# Designing a nanobody against a DUF1573 protein

Our target is a DUF1573 domain-containing protein from Flavobacteriaceae: MKIILFLCLLPVLIWGQTKDNIDLIELEIKNRKYNFGNVKQDTLISKTFILKNVSKKDIALNMSSTSCICTEAKLNKNKLAPNEEAKLIMKFDTTGKIGESKVYAIIDSNTEQQFYRFLIFGNVIKKE

Our starting nanobody, numbered sequentially along the chain, is: EVQLVESGGGLVQAGGSLRLSCVASGIGANIYNMAWYRQPPGNERDWVATIVGTLTLYADSVKGRFTVSRDNAKNTLYLQMNSLEPEDTATYYCWDNKRKIWGQGTLVTVSS

Every structure here, and every verdict on whether a mutation helps, harms or preserves binding, comes from computation rather than measurement.

## CDR2 and the target's hydrophobic patch

We begin with T50D/V52A, and the predicted effect is strongly negative. Binder Val52 rests against the target's Ile106 and Phe115, while binder Thr50 grazes target Ser65 and Thr66. The variant has no reliable bound arrangement. Lost hydrophobic bulk or a poorly accommodated charge could be responsible, but we cannot separate the two.

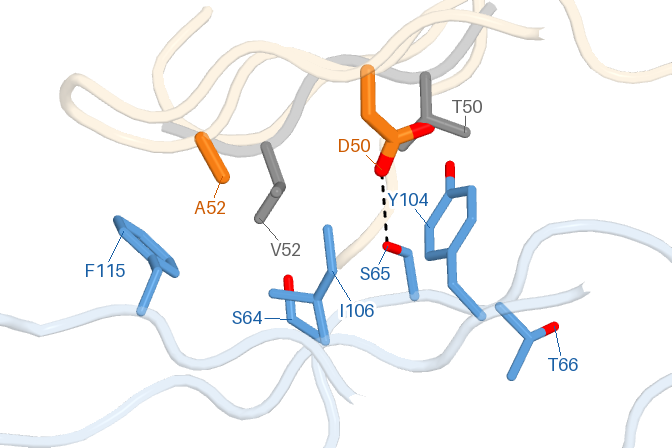
T50D/V52A near target Ser65, Thr66, Ile106 and Phe115, with old side chains in gray, new ones in orange and target residues in blue. Throughout, dashed lines are the polar contacts of just the one model drawn; the discussion ignores those that don't recur across predictions.

With L55K, again made from the starting design, the modelled interface deteriorates. Binder Leu55 also lies against target Ile106 and Phe115, and with lysine the nanobody cannot be placed with confidence. A charged side chain probably makes a poor partner for this nonpolar patch.

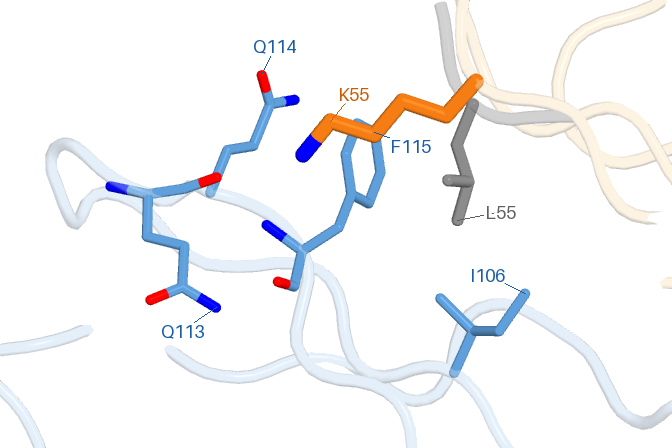
L55K, laid onto the earlier design's pose, beside target Ile106, Gln114 and Phe115.

Next is V52I/L55Y, whose predicted effect is positive, making it the running best. Both larger side chains keep their contacts with target Ile106 and Phe115, perhaps covering them more fully. Elsewhere, binder Glu44 gains a salt bridge to target Lys97, and binder Leu57 loses contact with target Ile106. Neither mutation can take the credit alone.

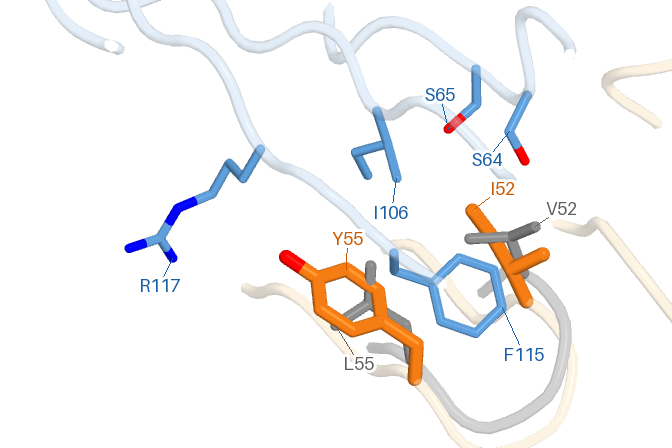
V52I/L55Y with target Ile106, Phe115 and Arg117.

## CDR1 and CDR2 along the target's strands

Y32A/L57H has a large negative predicted effect. In the running best, binder Tyr32 brushes target Gln114 and Phe115, and binder Leu57 leans on target Tyr104 and Arg117. We remove a ring at one site and add polarity at the other, and no convincing complex emerges. Either change might be the cause.

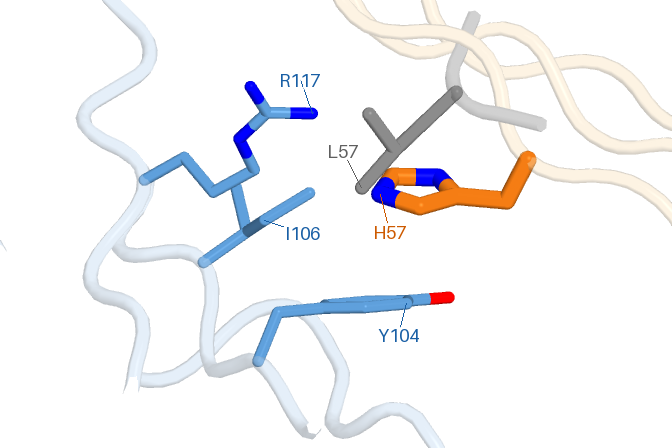
L57H among target Tyr104, Ile106 and Arg117.

What about Y32P alone? The modelled interface deteriorates sharply, leaving no dependable binding geometry. The tyrosine's light contacts hardly explain so large a loss. Proline restricts the backbone and lacks an amide hydrogen, so it may distort CDR1, or the ring may matter more than its contacts suggest.

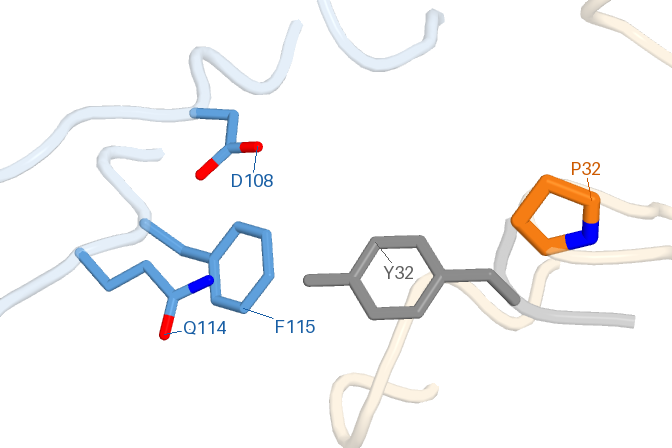
Y32P near target Asp108, Gln114 and Phe115.

For I52P, the predicted effect is strongly negative. Binder Ile52 sits on target Ile106 and Phe115, whereas the proline variant finds no settled position. Proline probably reaches less of that patch and may also bend CDR2.

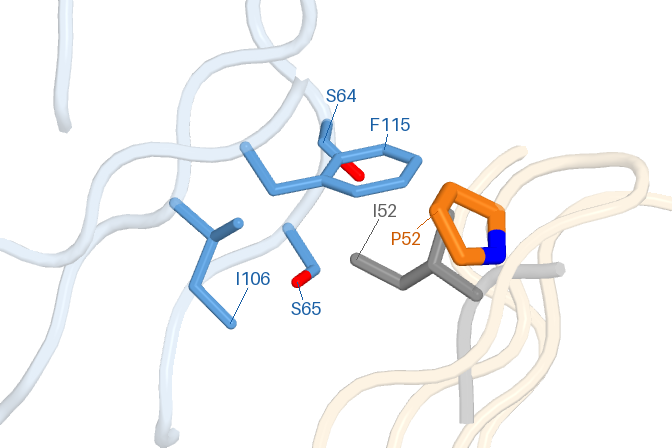
I52P beside target Ser65, Ile106 and Phe115.

With I52S, the modelled interface deteriorates severely, and the docking is again uncertain. Serine has none of proline's backbone constraints, but it is small and polar. This suggests that target Ile106 and Phe115 need hydrophobic bulk from binder position 52.

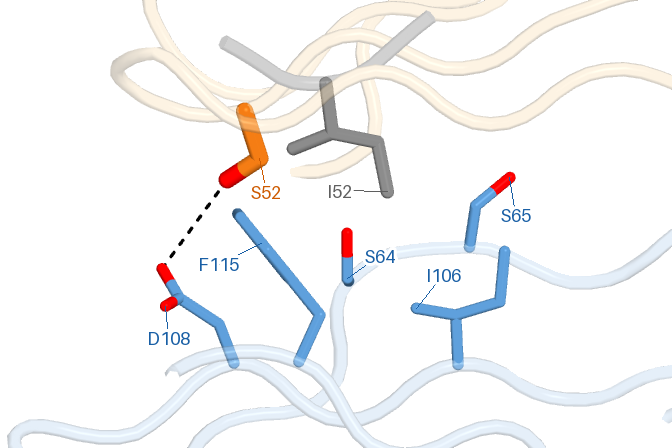
I52S with target Ile106, Asp108 and Phe115.

## Around the target's Ser64 to Ile69

Now we make N97Q in CDR3, and the modelled interface improves. Binder Asn97 simply rests against target Ser65; glutamine keeps that contact and adds a hydrogen bond to the same residue. Its extra methylene plausibly brings the amide within reach. The running best now carries V52I/L55Y/N97Q.

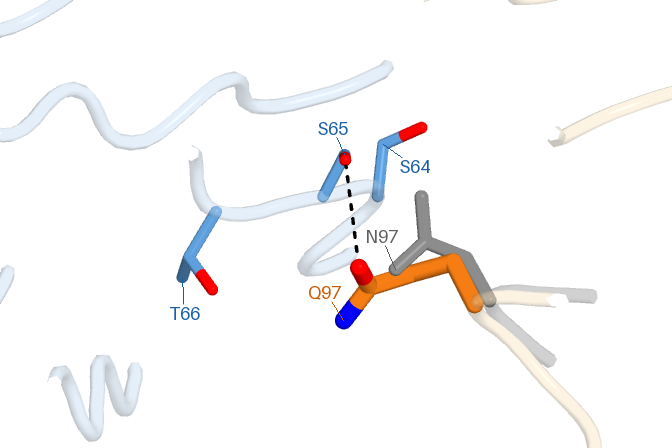
N97Q alongside target Ser64, Ser65 and Thr66.

The pair W95F/Q97N gives a strongly negative predicted effect. Binder Trp95 touches Ile69 in a target loop, but the smaller phenylalanine makes no consistent contact. Meanwhile, binder Asn97 stays against target Ser65 without glutamine's hydrogen bond. Both losses may contribute, in proportions we cannot tell.

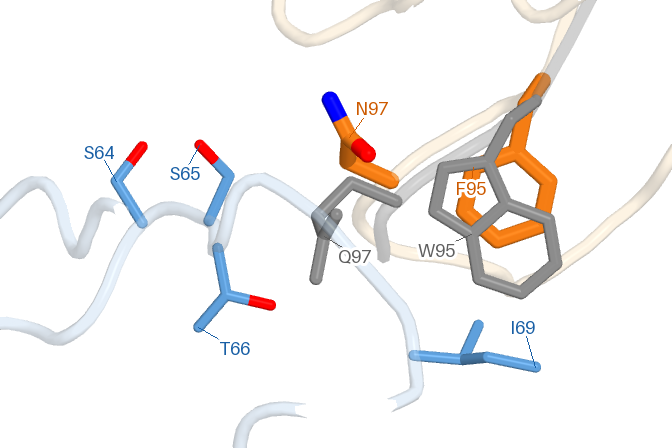
W95F/Q97N with target Ser65, Thr66 and Ile69.

With N33L/T50L, the modelled interface is essentially unchanged, and we keep the running best. Binder position 33 trades a hydrogen bond to the backbone of target Ser64 for packing against Ser64 and Ser65. Binder Leu50 settles against target Ile106, which threonine only grazes, and binder Tyr32 gains a hydrogen bond to target Asp108. The gains and losses may simply cancel.

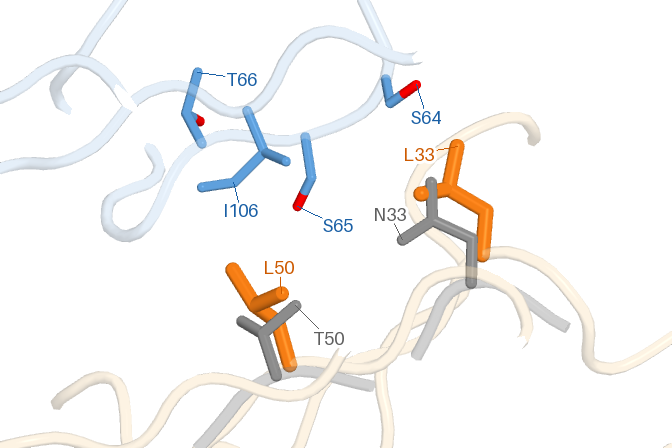
N33L/T50L near target Ser64, Ser65 and Ile106.

Under L57S/Q97K, the modelled interface deteriorates greatly, and no trustworthy complex remains. Serine offers less surface than binder Leu57 to target Tyr104 and Arg117. Lysine puts a charge where the neutral amide of binder Gln97 bonds to target Ser65. Either could account for the result.

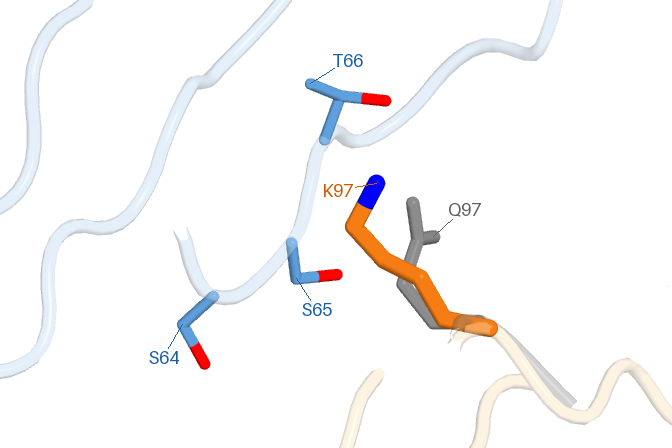
Q97K, laid onto the earlier design's pose, beside target Ser64, Ser65 and Thr66.

## Where the hydrophobic patch meets the polar strand

Consider I52L: its predicted effect is positive, and it joins the running best. Leucine retains isoleucine's contacts with target Ile106 and Phe115 and also reaches Met63, Ser65 and Asp108. Binder Tyr32 now lies against target Met63 and Asp108, hydrogen bonding to the latter. Because leucine and isoleucine are isomers, the likely explanation is shape, with the branch one carbon farther from the backbone.

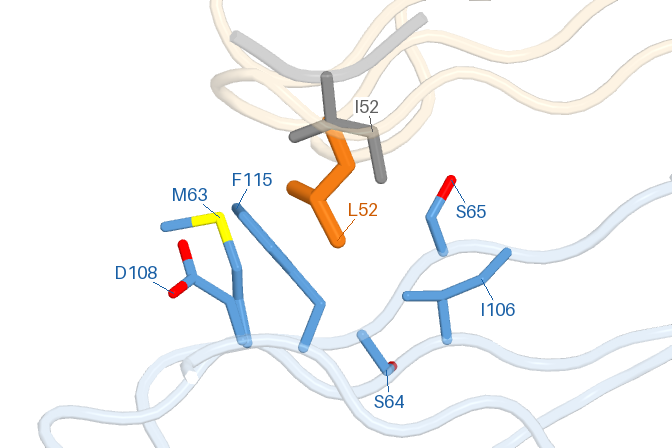
I52L among target Met63, Ser65, Ile106, Asp108 and Phe115.

When we try T50I, the modelled interface deteriorates sharply. In the running best, binder Thr50 hydrogen bonds to the backbone of target Thr66. Isoleucine has no hydroxyl, and the variant cannot be docked reliably. Recall, though, that leucine is tolerated here alongside N33L and binder Ile52. The cost may therefore depend on isoleucine's shape, or on a hydrogen bond that the earlier design lacks.

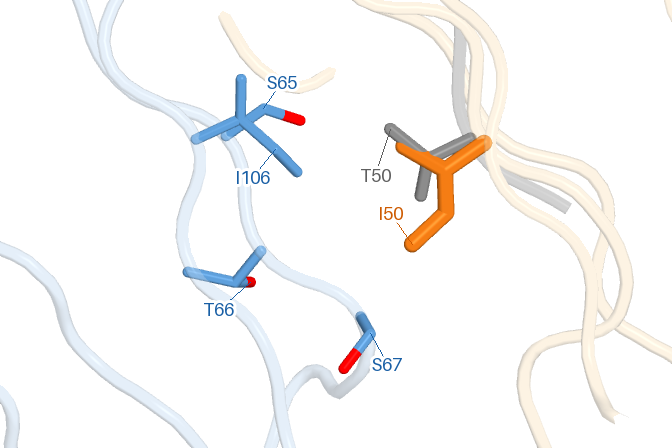
T50I, laid onto the earlier design's pose, near target Ser65, Thr66 and Ile106.

The predicted effect of L52G is strongly negative. Glycine removes the side chain that spans target Met63, Ser65, Ile106, Asp108 and Phe115, and no well-defined complex results. As with serine, we can infer that too little hydrophobic surface remains.

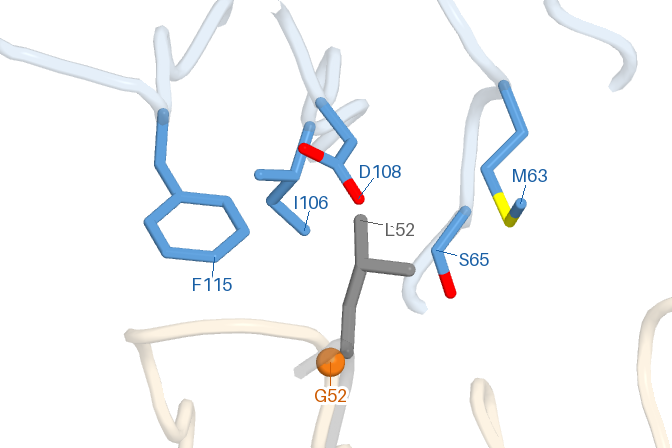
L52G, laid onto the earlier design's pose, with target Met63, Ile106 and Phe115.

Y32R makes the modelled interface deteriorate severely. Binder Tyr32 offers a ring to target Met63 and Asp108 and a hydrogen bond to the aspartate, while the arginine variant has no credible placement. Arginine could in principle pair with that acid, but charge apparently cannot replace the ring's fit.

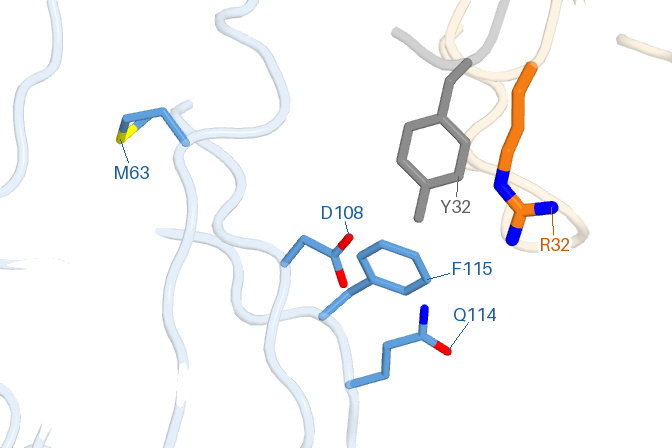
Y32R beside target Met63, Asp108, Gln114 and Phe115.

For Q97N, we see a large negative predicted effect. Binder Gln97 hydrogen bonds to target Ser65 and the backbone of Thr66; asparagine instead bonds to the backbone of target Ser64 and rests against Ser65. Binder Tyr37 gains contact with target Cys68, but binder Thr50 loses its bond to target Thr66, and binder Leu52 loses target Ser65 and Asp108. The shorter amide seems to shift its neighbours' fit as well.

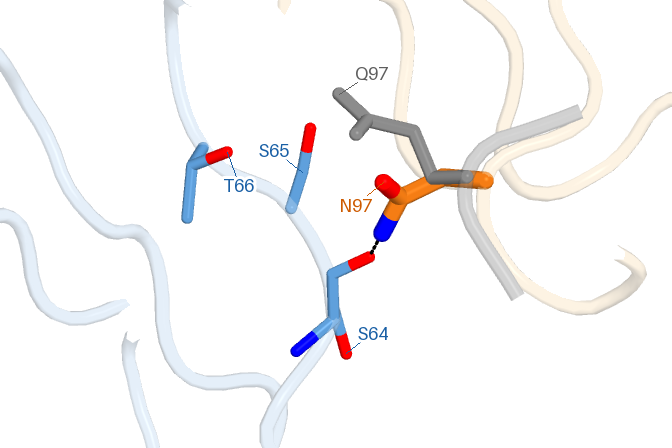
Q97N alongside target Ser64, Ser65 and Thr66.

## The interface as a whole

The best design overall carries V52L/L55Y/N97Q. Its modelled interface improves greatly on the starting one and is predicted with confidence.

Here is its sequence: EVQLVESGGGLVQAGGSLRLSCVASGIGANIYNMAWYRQPPGNERDWVATILGTYTLYADSVKGRFTVSRDNAKNTLYLQMNSLEPEDTATYYCWDQKRKIWGQGTLVTVSS

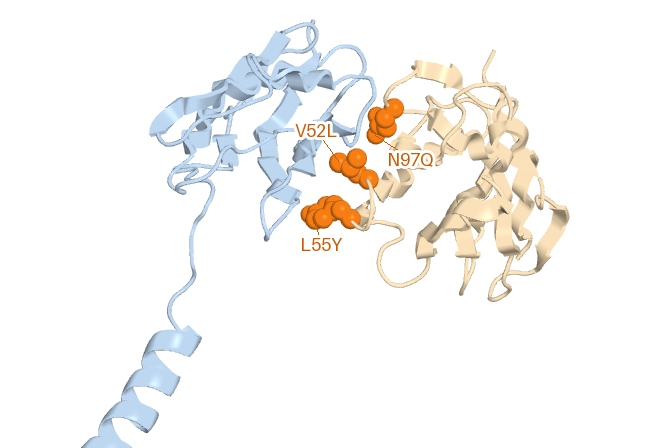
The whole final complex, with the target in pale blue, the binder in pale orange and the side chains of V52L/L55Y/N97Q as orange spheres.

So what does this target want? The predictions favor hydrophobic cover for its Ile106 and Phe115, above all from leucine at binder position 52. Binder Tyr55 shares that patch, although its benefit is never isolated, and binder Leu57 covers target Tyr104 and Arg117. At binder position 32, they favor tyrosine facing target Met63 and Asp108.

Along the target's Ser64 to Thr66, they favor neutral hydrogen-bonding groups with suitable reach: glutamine at binder position 97, accompanied by Thr50 and Asn33, though a leucine pair at those two sites is tolerated in an earlier design. Binder Trp95 meets target Ile69, as do the framework's Tyr37 and Trp102. Framework Trp47 touches target Ser67, and framework Asp60 pairs with target Lys102, but no variant mutates these framework positions.

On the binder, the predictions argue against small or polar residues at 52, proline at 32 or 52, arginine at 32, lysine at 55, isoleucine at 50 and the shorter amide at 97.